# Interface edits in a minibinder against ModE

The target is the transcriptional regulator ModE from Bacteroidales.

Target sequence: MHRPYKIVSQLEIDKNGGCFLNPRRVELLQLILERGSILAASKELRMSYQQAWAIIKEINTAAPLPVVSRQRGGTHGGGAVLTNFGMKMLERYAAIQQKYAQMLLDLDDDLQELCVF

Starting binder sequence: SDEAEREARREQYEREAEDLPDQLEGMQDEFRDEFEDLRDRLRDGDGDPDELRREIRDLQKELRRMLAGFARYERNLFRGYAEFLREN

All structures and binding outcomes described here are predictions, with no experimental measurements behind them.

## The face opposite target R70 and L39

The G26F form of the binder is predicted to grip the target less tightly than the starting design, which remains the reference. Binder G26, in helix 1, only grazes target R70, and with phenylalanine there the complex cannot be modelled reliably. Glycine has no side chain, so a plausible reading is that the helix passes too close to the target to admit a ring.

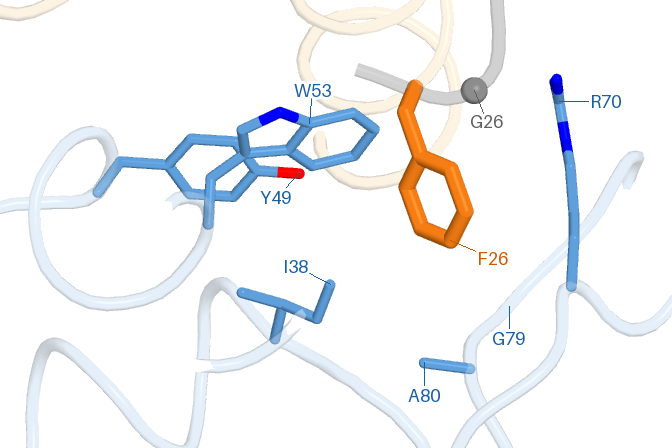
G26F is shown among target I38, Y49, W53 and R70, with the old side chain in gray, the new one in orange and target residues in blue. Only one of the repeated predictions is pictured each time, with dashes for its possible hydrogen bonds; the text follows the consensus of the predictions, so the two can differ.

If we introduce D22E+D29N, the prediction is much looser binding than with the reference. In helix 1, binder D22 forms salt bridges with target R70 and R72, and binder D29 forms another with R70. The candidate has no dependable binding mode and is dropped. Glutamate keeps the charge but extends its reach, while asparagine removes it. Either could upset the pairing with the arginines.

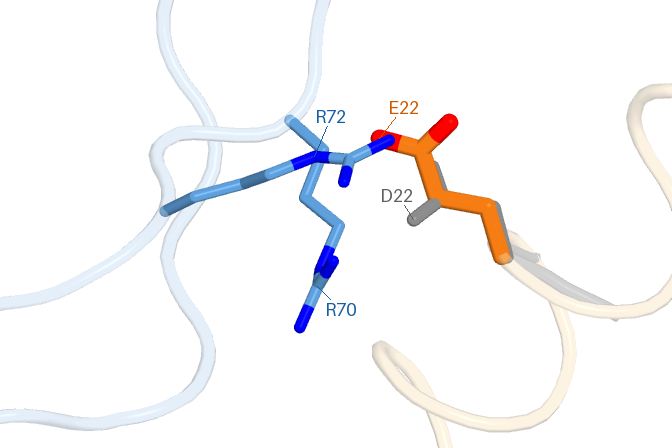
D22E is overlaid on the reference pose beside target R70 and R72.

For E34D+L59I, the computed effect is strongly unfavorable for binding. Binder E34 in helix 1 and L59 in helix 2 both rest against target L39, and E34 also forms a salt bridge with target K43. The candidate cannot be placed with confidence, and the reference stands. The shorter aspartate may fall short of the lysine, or the β-branched isoleucine may fit poorly against the target's leucine.

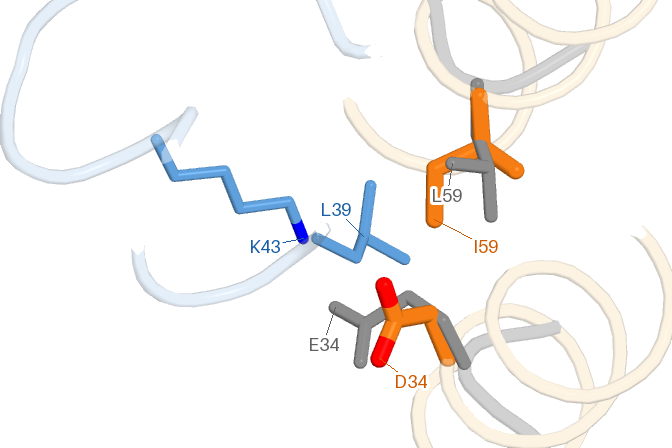
E34D+L59I is overlaid on the reference pose with target L39 and K43.

## The interface margin and positions beyond it

For L24Y+R65H, predicted affinity improves on the reference, and the candidate takes its place. Binder position 24 in helix 1 makes no persistent target contact as either residue, and position 65 in helix 2 only brushes target Q50 before and after. Elsewhere, binder E16 gains packing against target K57 and binder E25 a salt bridge with target R70, while binder M27 loses contact with target W53. The benefit may be indirect, through a shift in how the helices sit, and cannot be assigned to either edit alone.

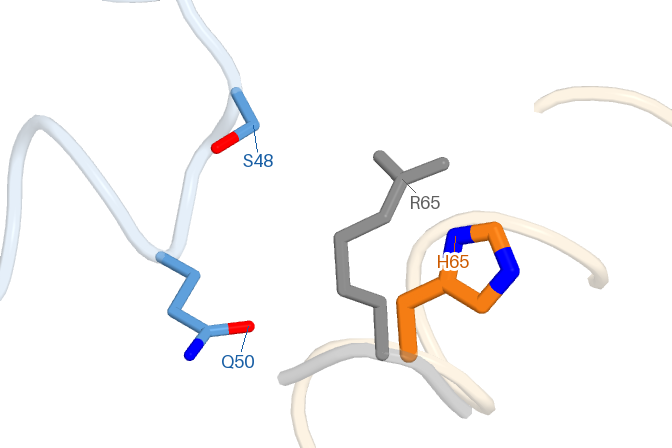
R65H is shown near target S48 and Q50.

The R54E variant's modelled affinity appears about the same as that of the reference, and the edit is not kept. Neither arginine nor glutamate at this helix 2 position holds a contact with the target, which may be why the charge reversal is tolerated. Binder Q12 and E16 pick up contacts with target T61, while binder Q23 loses its hydrogen bond to target W53 and binder F31 its packing against target L39.

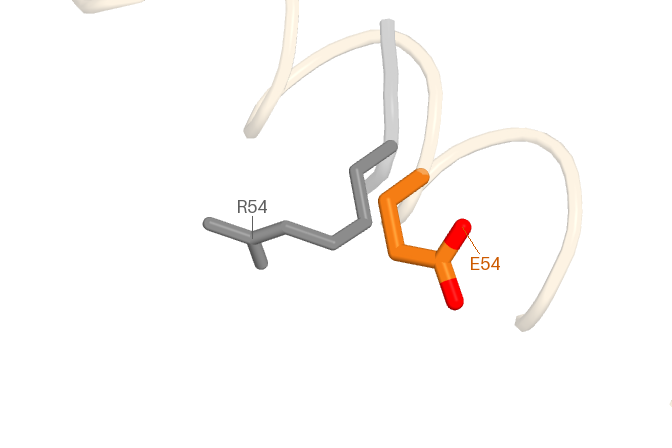
R54E is shown with no target residue near enough to draw.

The Q60R+G80D form is expected to hold the target far less tightly, and it is set aside. Neither helix 2 position engages the target in the reference, yet the candidate yields no trustworthy complex. The contacts do not explain this result.

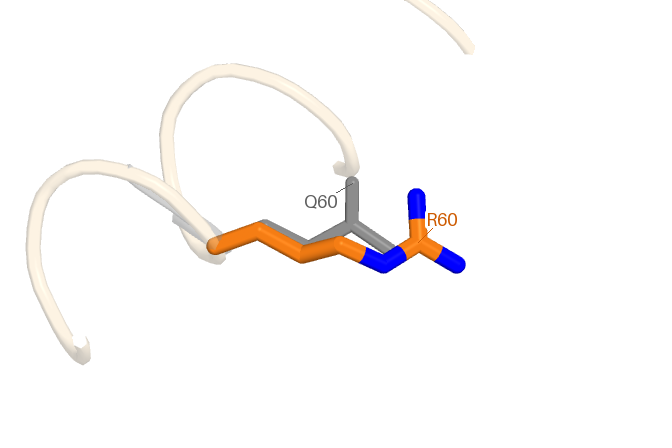
Q60R is overlaid on the reference pose, with no target residue within drawing range.

## Polar and aromatic contacts around target Y49 and R70

With D33W+E62R introduced, modelled binding is much looser, and the reference is retained. Binder D33 in helix 1 lies against target H76 and hydrogen-bonds to the backbone of target G78. Binder E62 in helix 2 packs against target Y49 and hydrogen-bonds to its backbone. No reliable pose emerges after the edits. Carboxylates are good acceptors for backbone amides, a role that neither new side chain can fill, so either edit could be responsible.

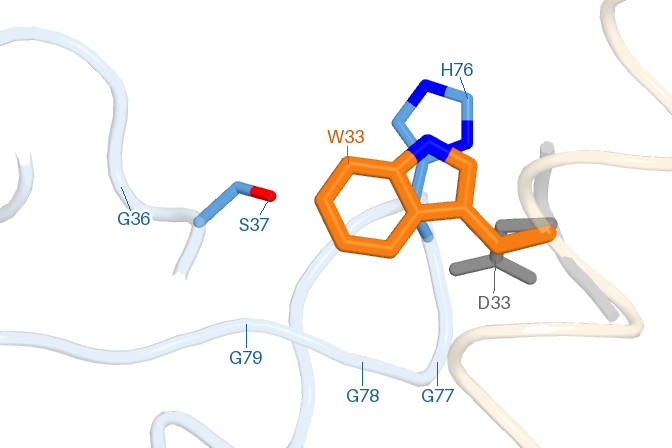
D33W is overlaid on the reference pose beside target S37 and the loop from H76 to G79.

The predicted effect of Q23I+F31L on binding is highly unfavorable, and neither edit is kept. In helix 1, binder Q23 hydrogen-bonds to target W53 and leans on target K57, while binder F31 packs against target L39 and Y49. The candidate's placement is too uncertain for new contacts to be read. Isoleucine gives up the side-chain hydrogen bond and leucine the flat aromatic surface, and both losses may matter.

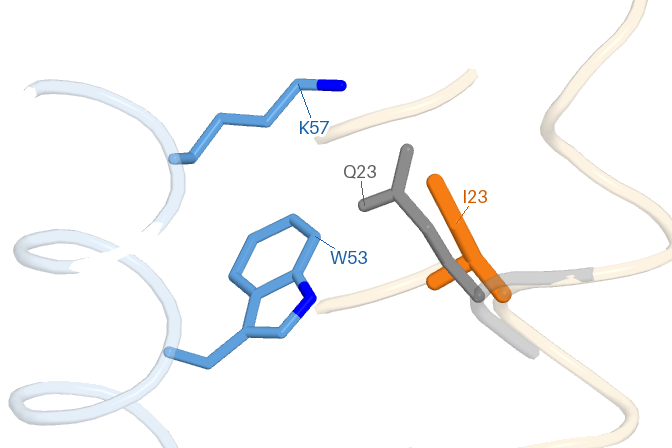
Q23I is overlaid on the reference pose with target W53 and K57.

For Q23D+R64L, computed affinity shows a large improvement, making this candidate the reference. Where binder Q23 hydrogen-bonds to target W53 and touches K57, D23 packs against W53, forms salt bridges with target K57 and R70, and makes a backbone hydrogen bond with R70. Binder position 64 in helix 2 has no lasting target contact either way. An acid between two basic groups is the likelier source of the gain, although no candidate isolates it.

The surroundings also rearrange. Binder Q12 and E16 reach target T61, and binder E30 gains a hydrogen bond to target Y49. Meanwhile, binder E16 leaves target K57, and binder D22 and E25 give up their salt bridges with target R70.

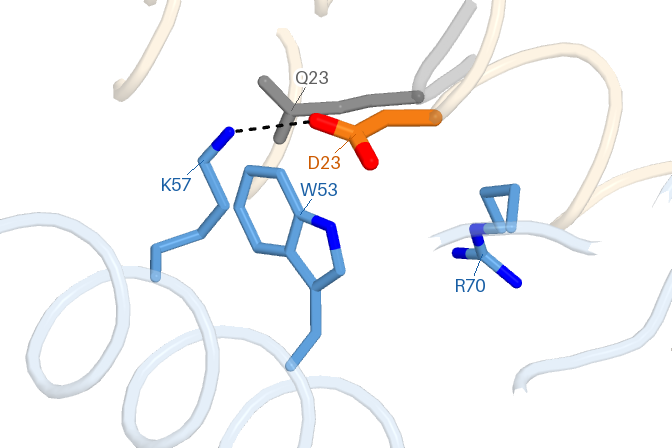
Q23D is shown with target W53, K57 and R70.

The E30D+E62K variant's predicted affinity is far lower than that of the reference, which stays in place. Binder E30 is a hub in helix 1. It hydrogen-bonds to target S37 and Y49 and to the backbone of I38 and L39, packs against I38, L39 and Y49, and pairs with target R70. Binder E62 holds the backbone of target Y49. The candidate settles into no convincing pose. Aspartate may be too short for the first network, and lysine cannot accept a hydrogen bond at the second site.

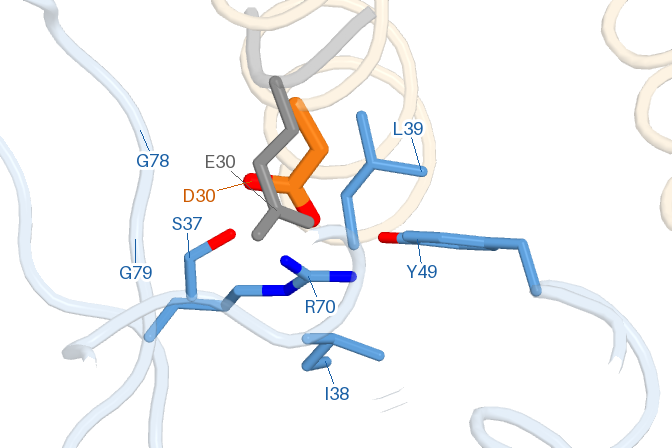
E30D is overlaid on the reference pose among target S37, I38, L39, Y49 and R70.

The D22I+F31W form is computed to grip the target much less tightly and is not carried forward. Binder position 22 exchanges a salt bridge with target R72 for packing against target W53. Binder W31 contacts target L39 and Y49, just as phenylalanine does, so the larger ring finds no new partner. The cost may come from the lost charge pair, a poorer fit of the indole, or both.

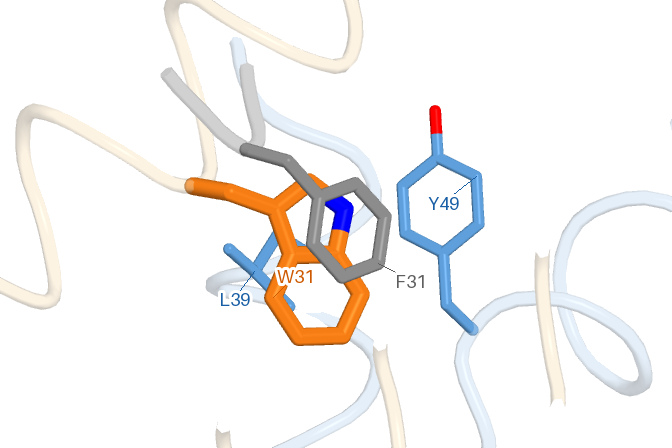
F31W is shown against target L39 and Y49.

If we introduce E30L+Y73M, we can expect much looser binding, so the reference is unchanged. Leucine cannot reproduce the side-chain hydrogen bonds or salt bridge of binder E30. In helix 2, methionine removes the ring that binder Y73 lays against target W53 and K57. No credible complex is obtained. Both candidates that replace E30 fare poorly, which suggests that its length and charge matter, but each carries a second interface edit.

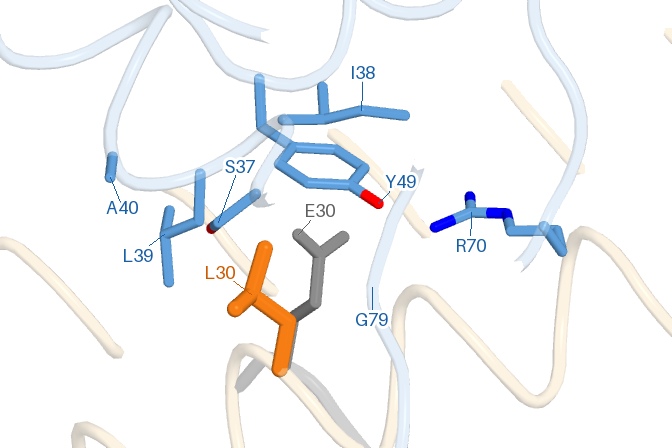
E30L is overlaid on the reference pose near target S37, I38, L39, Y49 and R70.

For D23T+F31Y, the modelled effect is again strongly unfavorable, and the pair is discarded. Threonine lacks the charge that links binder D23 to target K57 and R70. Tyrosine adds a hydroxyl where binder F31 meets target L39 and Y49, possibly burying a polar group without a partner. The candidate's binding mode is unresolved, so both explanations remain inferences.

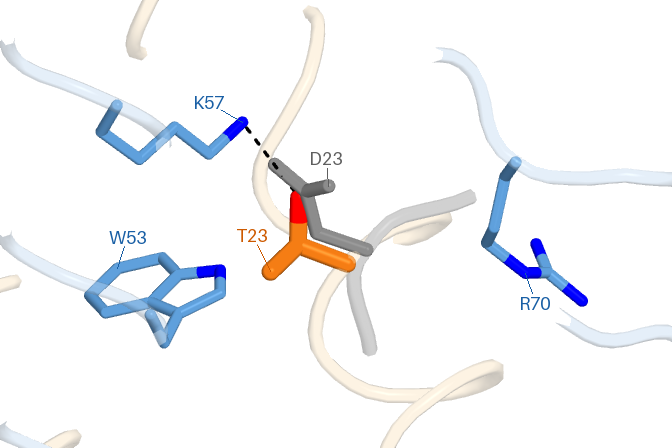
D23T is shown with target W53, K57 and R70.

## The face opposite target Q50 and W53

For Y73N, predicted affinity declines sharply from the reference, and tyrosine is retained. Binder Y73 packs against target W53 and K57, whereas N73 keeps no stable contact. The contacts of binder Q12 and E16 with target T61 also disappear, as does the salt bridge from binder D23 to target R70. This single edit suggests that the large ring both covers the target's tryptophan and helps seat the neighboring helix.

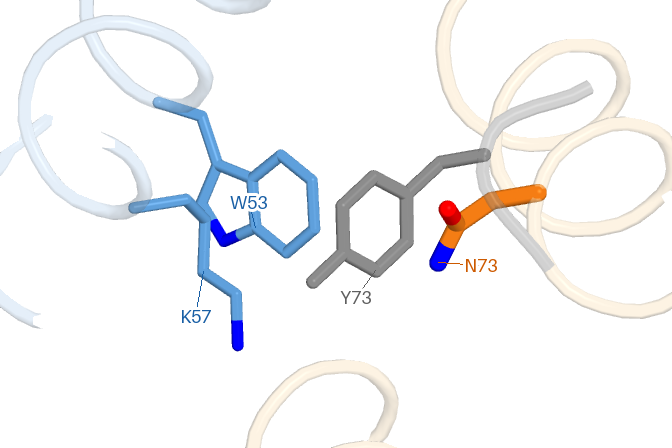
Y73N is shown beside target W53 and K57.

The M66Q+F70L variant's computed affinity is much lower than that of the reference, and it is not adopted. In helix 2, binder M66 spans target Y49, Q50 and W53. Q66 keeps the first two contacts and adds a hydrogen bond to the Q50 backbone, but loses W53. Binder L70 still touches target W53, as F70 does. Binder D19 gains a salt bridge with target K57, but the polar links from binder E16, D23 and E30 to target T61, R70 and Y49, respectively, are lost. Thinner hydrophobic cover over the tryptophan may outweigh the new polar contacts.

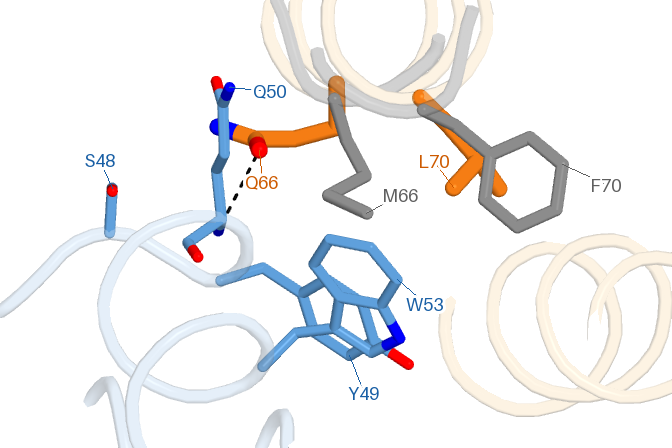
M66Q+F70L is shown with target S48, Y49, Q50 and W53.

The G69Y form is predicted to grip the target more tightly, and it becomes the reference. Binder G69 in helix 2 scarcely reaches target Q50, whereas Y69 packs against both Q50 and W53. Binder E30 loses its packing against target Y49. The ring probably fills open space beside the tryptophan, extending the patch formed by binder M66, F70 and Y73.

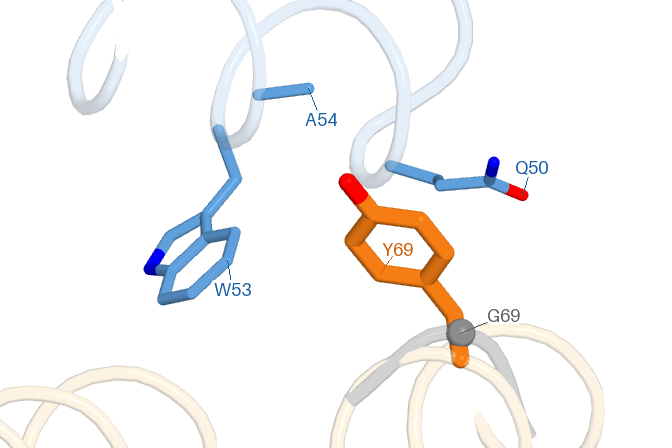
G69Y is shown with target Q50, W53 and A54.

On introducing G26A+Y69W, we see much looser predicted binding, and neither edit is kept. Binder G26 only skims target R70 and G78, while A26 presses against target W53 and R70. Binder W69 retains the tyrosine's contacts with target Q50 and W53 and adds A54. Despite this extra packing, binder E30 loses its salt bridge with target R70. Crowding at position 26 would agree with the G26F result, though an oversized ring at position 69 cannot be excluded.

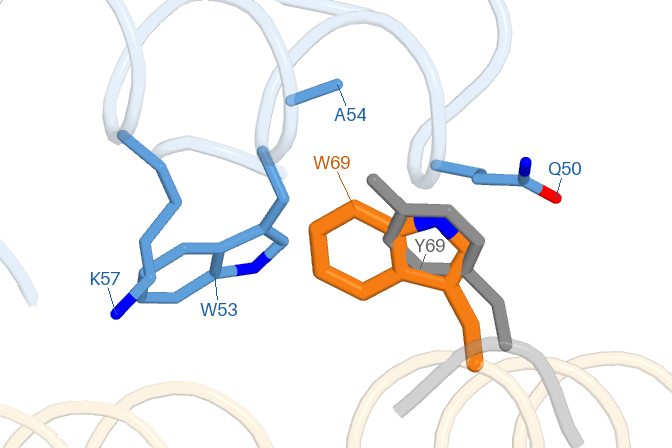
Y69W is shown among target Q50, W53, A54 and K57.

## The interface as a whole

The best design carries Q23D+L24Y+R64L+R65H+G69Y. It is predicted to bind far better than the starting design, and its interface is modelled with confidence.

Final binder sequence: SDEAEREARREQYEREAEDLPDDYEGMQDEFRDEFEDLRDRLRDGDGDPDELRREIRDLQKELLHMLAYFARYERNLFRGYAEFLREN

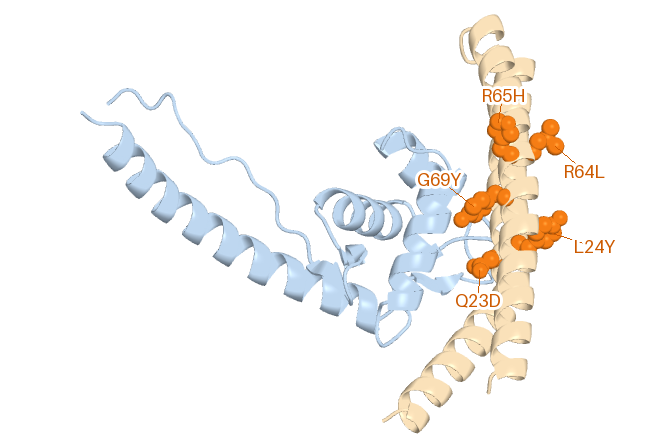
The final complex is shown with the target in pale blue, the binder in pale orange and side chains that differ from the start as orange spheres.

The predictions favor a binder that covers target L39, Y49 and W53 with hydrophobic and aromatic side chains. Binder M27, F31 and L59 serve the L39 and Y49 side, while binder M66, Y69, F70 and Y73 gather around W53. Single edits give the clearest support for tyrosine at positions 69 and 73.

Around this patch, the predictions favor acids of suitable length. Binder D23 pairs with target K57, although its salt bridge with R70 is absent from the final model. Binder E30 ties together target R70, S37, Y49 and the backbone of I38 and L39. Binder E34 pairs with target K43, and binder E62 holds the backbone of target Y49. The aspartates at binder positions 22, 29 and 33 also seem best retained. The evidence for all these acids comes from paired edits, so their individual importance is less certain.

The predictions disfavor added bulk at binder G26, a small polar residue in place of Y73, and combinations that replace F31, thin the cover over target W53, or shorten, neutralize or reverse the interface acids. Added contacts do not guarantee better predicted binding, and positions away from the target are not always free to change.